Minibinder variants against a Chloroflexota diphosphokinase

A loop lysine with a phenylalanine and an aspartate nearby marked this site on 2-amino-4-hydroxy-6-hydroxymethyldihydropteridine diphosphokinase, a folate-pathway enzyme from Chloroflexota. The binder was a 75-residue minibinder with two helices. All structures and outcomes here came from computer prediction, with no assay behind them.

Target sequence: MSYVFIGLGSNLGNRKENLRLAISKIENTFRIIKKSFIYETKPFQVNDFQPNYFNQVIKVHSGSYNPYEFLDKLMLFEKELGRIRVRTNESRIIDLDLLMYGDEIIESKKLTIPHPRIHERAFVVFPLLDIDEKLVHPVTRVSFMDISLELGDSGIKKVITGSS

Starting binder: SRERRRRRLRELLRENRGIEEMIEEVEGDIREVENSPDPNSPASREILKALRKTLKALKEAFERTWREIKKVLRQ

A model of the two together, with the target as the first chain:
Amino acid sequence: MSYVFIGLGSNLGNRKENLRLAISKIENTFRIIKKSFIYETKPFQVNDFQPNYFNQVIKVHSGSYNPYEFLDKLMLFEKELGRIRVRTNESRIIDLDLLMYGDEIIESKKLTIPHPRIHERAFVVFPLLDIDEKLVHPVTRVSFMDISLELGDSGIKKVITGSS
Amino acid sequence: SRERRRRRLRELLRENRGIEEMIEEVEGDIREVENSPDPNSPASREILKALRKTLKALKEAFERTWREIKKVLRQ
């Protein structure tokens, strides 16, 4: 059994509610240990047509699911929660990302963990620090605290309303 | 220095998380009163008024510590 970190993102509709519904669905299968605060970030796109993302990370128990089974389950949840394309650069009701699975290091066609861009994304790093300030990257062994200082102020905003 | 920044960031993150935990507790207390048998009694209304005032102050403190975190990150 391992602790698993799941990234959640939404930039369409009621973004908080989408995150809440995703967490509720995940909780039907996996025991949630801790949830980060919600953060607001701009999408990667150069134009401003897409709404800002709300991002959150949760820590759960893996149960009996190995990393590939876990990934398959997340993909099923994503499908069941719906996904709406708005344009060629789609807005998302929900994205679920497998960020880390214990200390596992996997690099295969289907799955790369730790997620290859964790260290570049403030909307992942700050939620991880909410969950565990002592957490280190499994590959580099650099603390996420130090990674946050390297990232600096990325324009990330913390969302404080409706957290339960 | 980097060590000073790391130490300050850690302190601010702990403070900010502590304030959020207090916010969650107060929000829970509000919901408990709202779901009580007589939520519109004069006593319940006074309790809710006090809890909502506390919640506002906590949210303001949350915003202040978040601004301090951003200052550390900008150094």

At the start, the binder's first helix ran past the target's L149, M145, E133 and F37, and its second past I160, K158, F126 and D153. Each variant carried one binder mutation and was compared with the baseline, the best design up to that point.

Variant 1. With R to L at position 5, the binder was predicted to bind about as tightly as before. In the first helix, R5 had rested against the target's L149, which the leucine only grazed. The contact seemed to matter little, and the baseline kept R5.

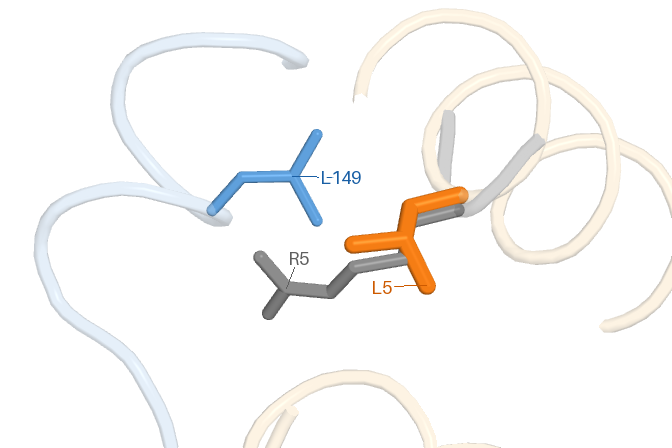
R to L at position 5 beside L149, with the old side chain gray, the new one orange and target residues blue. Dashes in these pictures mark polar contacts in a single prediction; the text follows the consensus of the predictions, so the two can differ.

Variant 2. When E to D at position 27 was modeled, the complex was stabilized. This first-helix residue hardly reached the target in either form, brushing G162 and S163 before and only G162 after. Elsewhere, salt bridges formed from binder R2 to target D146 and from binder E20 to target K158, while binder E63 and W66 lost contact with I160 and Y39. Any benefit was probably indirect. D27 joined the baseline.

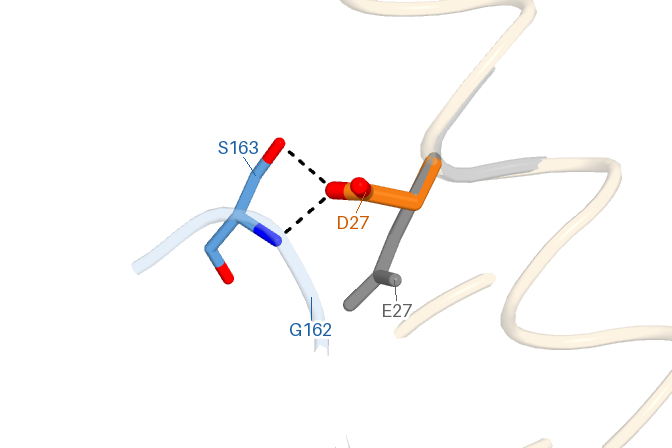
E to D at position 27 near target G162 and S163, with the old binder laid onto the new pose.

Variant 3. Checked in silico, R to E at position 17 looked like a downgrade, and no reliable bound pose emerged. From the first helix, R17 had lain against the target's F37 and formed salt bridges with D130 and E133. Reversing its charge presumably turned that attraction into repulsion. R17 stayed.

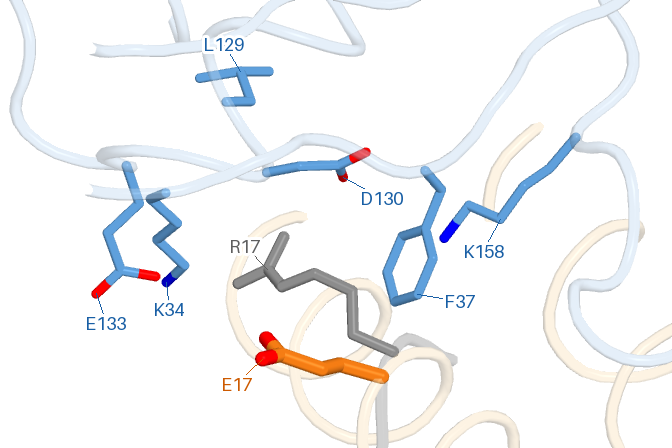
R to E at position 17, with target F37, D130, E133 and K158.

Variant 4. The variant with E to K at position 20 was predicted to associate far less readily than the baseline, and could not be placed with confidence. One turn beyond position 17, E20 had touched the target's F37 and paired with K158. A lysine would likely have set two positive charges side by side, and it was not kept.

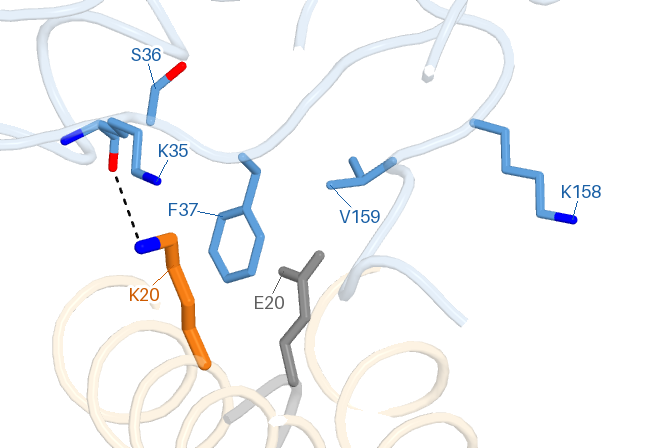
E to K at position 20, with target K35, F37 and K158.

Variant 5. After R to Q at position 74, the modeled binder held the target more loosely. At the end of the second helix, R74 had formed a salt bridge with the target's D153. Glutamine still touched D153 and hydrogen-bonded to it, and binder W66 gained a contact with K157. A neutral partner apparently could not replace the charge pair, so R74 remained.

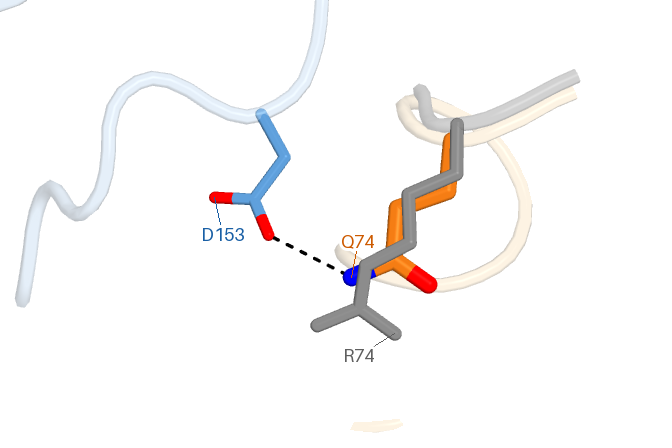
R to Q at position 74, next to target D153.

Variant 6. For R to N at position 17, the computed verdict was beneficial. Asparagine kept the contact with the target's F37 and traded the salt bridges to D130 and E133 for hydrogen bonds to D130 and K158. An amide can both donate and accept hydrogen bonds, which plausibly suited a spot between opposite charges. N17 entered the baseline.

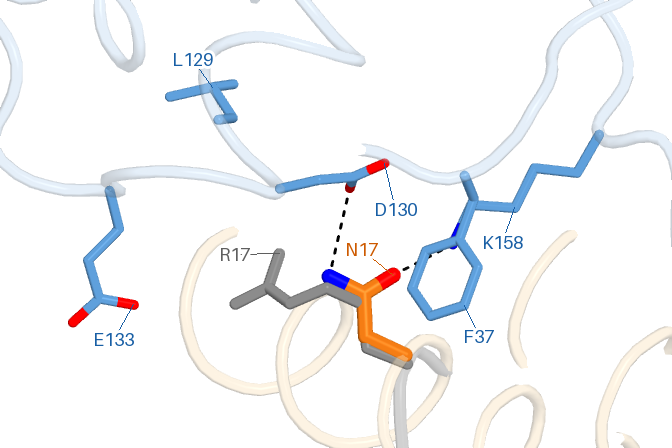
R to N at position 17, among target F37, D130, E133 and K158.

Variant 7. With L to S at position 73, the binder was predicted to bind far less tightly, with no dependable pose. Near the end of the second helix, L73 had nestled against the target's F126, L149, G152 and D153. Small, polar serine probably left this largely nonpolar patch unfilled. Leucine was retained.

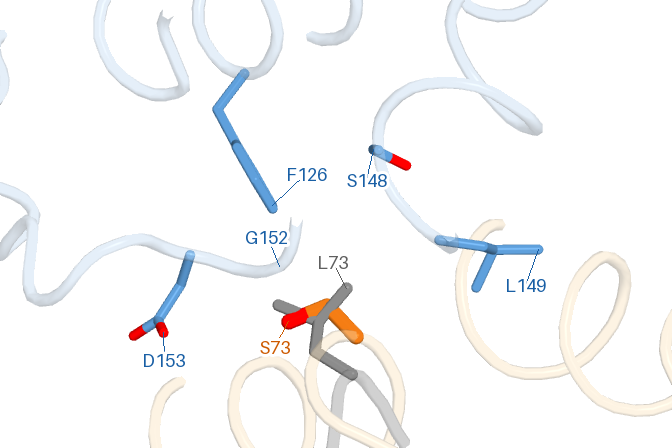
L to S at position 73, facing target F126, L149, G152 and D153.

Variant 8. When L to F at position 73 was modeled, the complex was destabilized. Phenylalanine reached the same four target residues as leucine, but the neighboring binder R74 lost its salt bridge to D153. The bulkier ring may have nudged the helix end out of place. The baseline was unchanged.

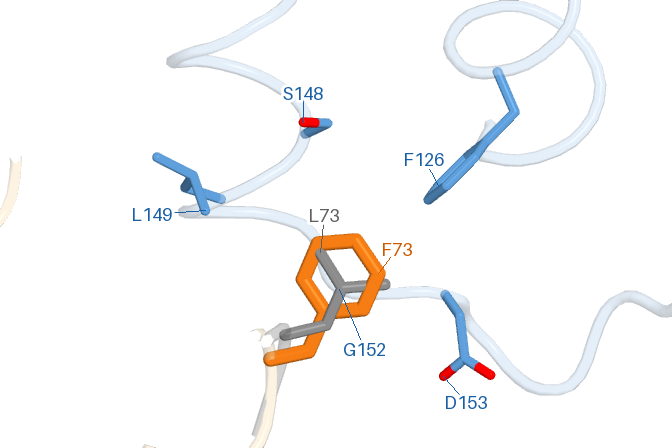
L to F at position 73, against target F126, L149, G152 and D153.

Variant 9. In silico, R to S at position 10 looked like a wash. In the first helix, R10 had leaned on the target's E133 and M145, whereas serine made only a hydrogen bond to E133. Binder I23 gained a contact with I160, while E21 and D27 lost theirs with F37 and T161. These shifts may have offset one another, and R10 stayed.

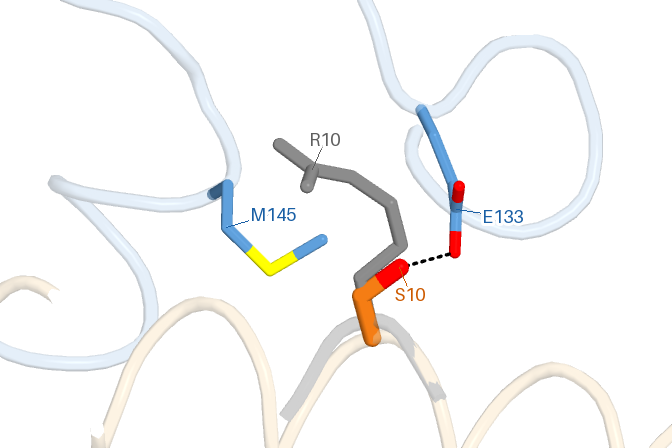
R to S at position 10, near target E133 and M145.

Variant 10. The variant with N to D at position 17 was expected to associate far less readily. Aspartate still touched the target's F37 and formed a salt bridge with K158, but it put a negative charge close to D130, where asparagine had made a hydrogen bond. Binder E20 also lost its bridge to K158, and E21 its contact with F37. As with glutamate, repulsion seemed the likely cause. N17 remained.

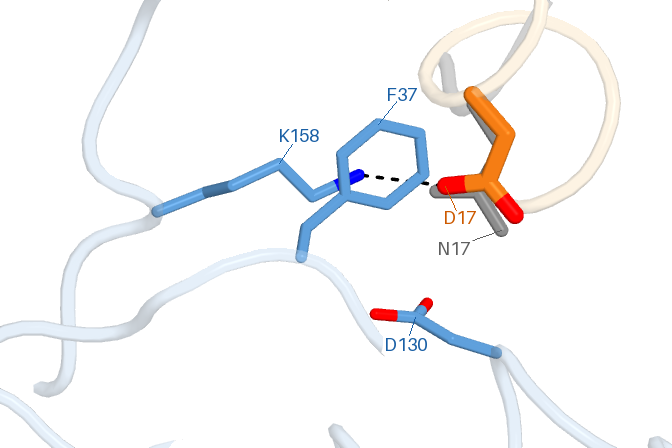
N to D at position 17, with target F37, D130 and K158.

Variant 11. After L to T at position 73, the predicted hold on the target was much looser. Threonine still met the target's F126 and G152 but no longer L149 or D153, and binder E20 lost its bridge to K158. New contacts from binder L13 to L129 and from W66 to Y39 and F126 did not compensate. Threonine seemed too short and polar for the patch and was dropped.

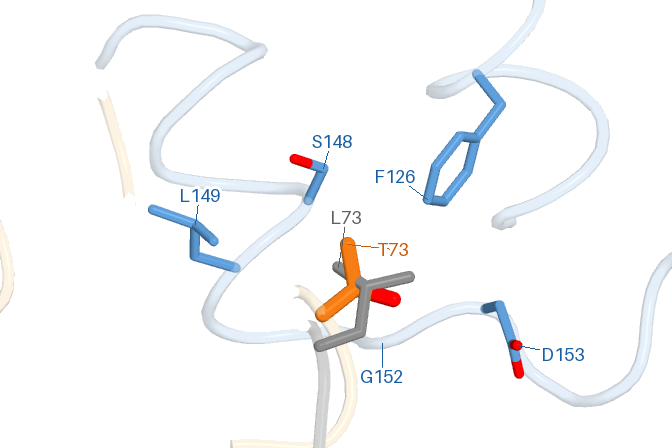
L to T at position 73, beside target F126, L149, G152 and D153.

Variant 12. For R to D at position 14, the computed verdict was detrimental. In the first helix, R14 had formed a salt bridge with the target's E133. Aspartate put a like charge there instead, so lost attraction and added repulsion probably both contributed. R14 was kept.

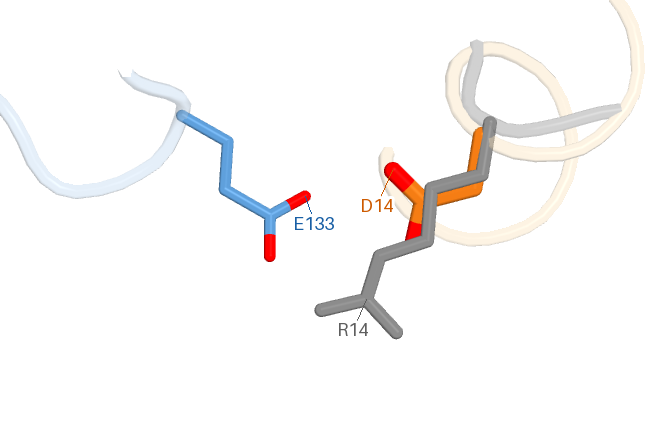
R to D at position 14, next to target E133.

Variant 13. With L to E at position 13, modeled binding was far weaker, and the binder found no convincing pose. L13 had sat against the target's M145, near F126 and L129. Burying a carboxylate among such nonpolar side chains is costly, which likely explained the result. The mutation was discarded.

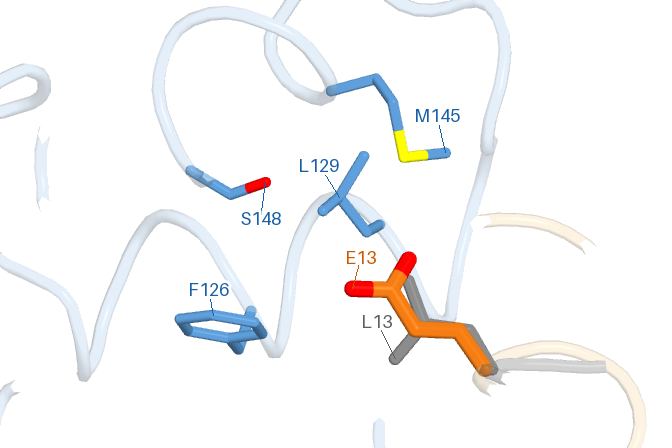
L to E at position 13 near target F126, L129 and M145, with the variant laid onto the earlier design's pose.

Variant 14. When L to G at position 73 was modeled, the complex was strongly destabilized and its arrangement left uncertain. Glycine had no side chain to replace leucine against the target's F126, L149, G152 and D153, and it may also have loosened the helix. L73 stayed.

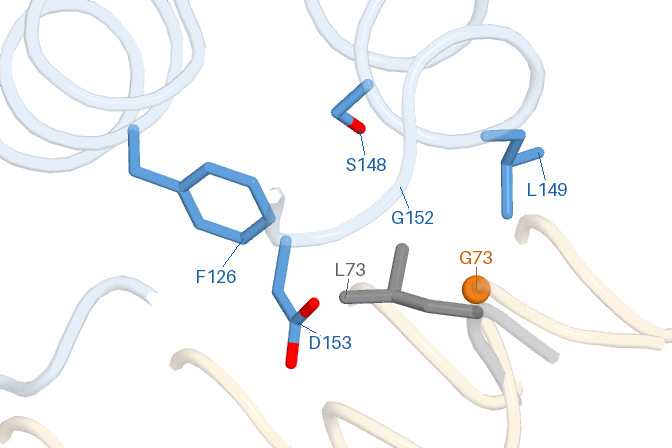
L to G at position 73, opposite target F126, L149, G152 and D153.

Variant 15. Checked in silico, N to Q at position 17 looked like a large downgrade. Glutamine kept the contact with the target's F37 but lost both hydrogen bonds, to D130 and K158. Binder E20 gained contact and hydrogen bonds with T161, while E21 and D27 left F37 and T161. One extra methylene apparently carried the amide out of register with its partners, so N17 was retained.

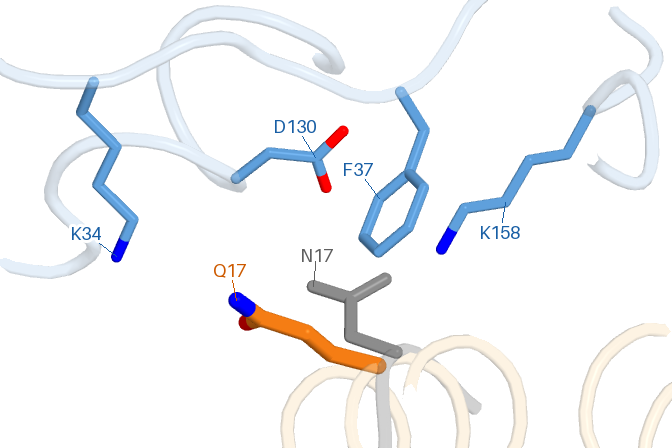
N to Q at position 17, with target F37, D130 and K158.

Variant 16. The variant with L to V at position 9 was predicted to associate far less readily. From the first helix, L9 had spanned the target's M145 and L149, but valine reached only M145. Binder L13 also lost its contact with M145, while I23 picked up I160 and D27 moved from T161 to G162. Valine, shorter and less suited to helices, probably weakened the nonpolar packing. L9 remained.

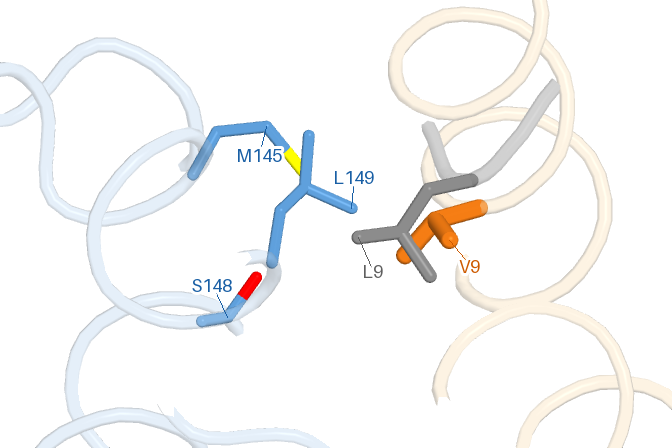
L to V at position 9, beside target M145 and L149.

Variant 17. After I to V at position 23, the modeled binder held on about as tightly as the baseline. In the first helix, I23 had only skimmed the target's T161, and valine rested against I160 instead. The position appeared peripheral, and I23 stayed.

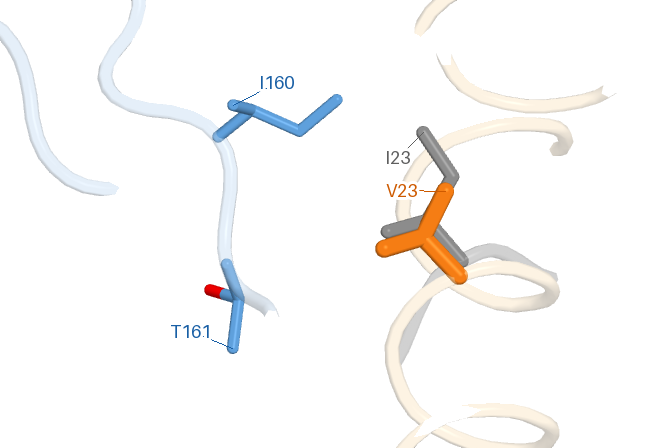
I to V at position 23, near target I160 and T161.

Variant 18. For E to S at position 20, the computed verdict was strongly beneficial. Serine kept the contact with the target's F37, gave up the one with I160, and replaced the salt bridge to K158 with a hydrogen bond. The contacts alone did not explain so large a gain, though a small neutral side chain may have fitted beside K158 more easily than glutamate or lysine. S20 was carried forward.

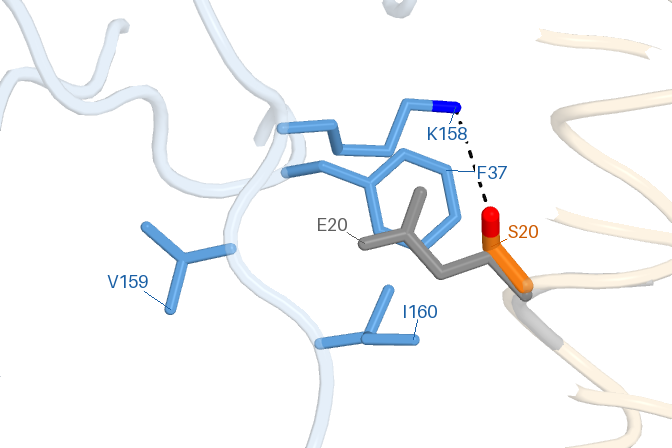
E to S at position 20, with target F37, K158 and I160.

Variant 18 was the best design overall, combining E to D at position 27, R to N at position 17 and E to S at position 20. It was predicted to bind far better than the starting binder, with a confidently modeled interface.

Final binder: SRERRRRRLRELLRENNGISEMIEEVDGDIREVENSPDPNSPASREILKALRKTLKALKEAFERTWREIKKVLRQ

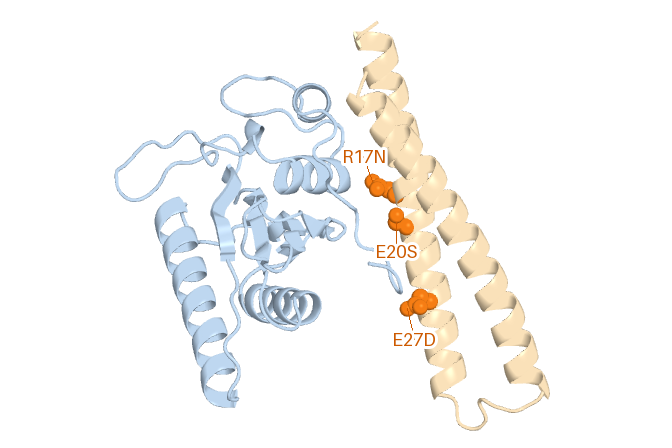
The final complex, with the target pale blue, the binder pale orange and the side chains that differ from the start as orange spheres.

The predictions favored short, neutral hydrogen-bonding side chains around the target's K158 and F37: asparagine at binder position 17, linking D130 and K158, and serine at 20. Acids or the longer glutamine at 17, and lysine at 20, were changes to avoid. They also favored leucine at 9 and 13 against the target's M145 and at 73 against F126 and L149. Valine at 9, glutamate at 13, and smaller, polar or bulkier residues at 73 all fared worse.

Arginine was preferred at binder positions 14 and 74, opposite the target's E133 and D153, and aspartate over glutamate at 27, for unclear reasons. Positions 5, 10 and 23 each tolerated the one substitution tried. Binder F62 and W66 lay along the target's loop from I156 to I160 but were never varied, so their contribution remained untested.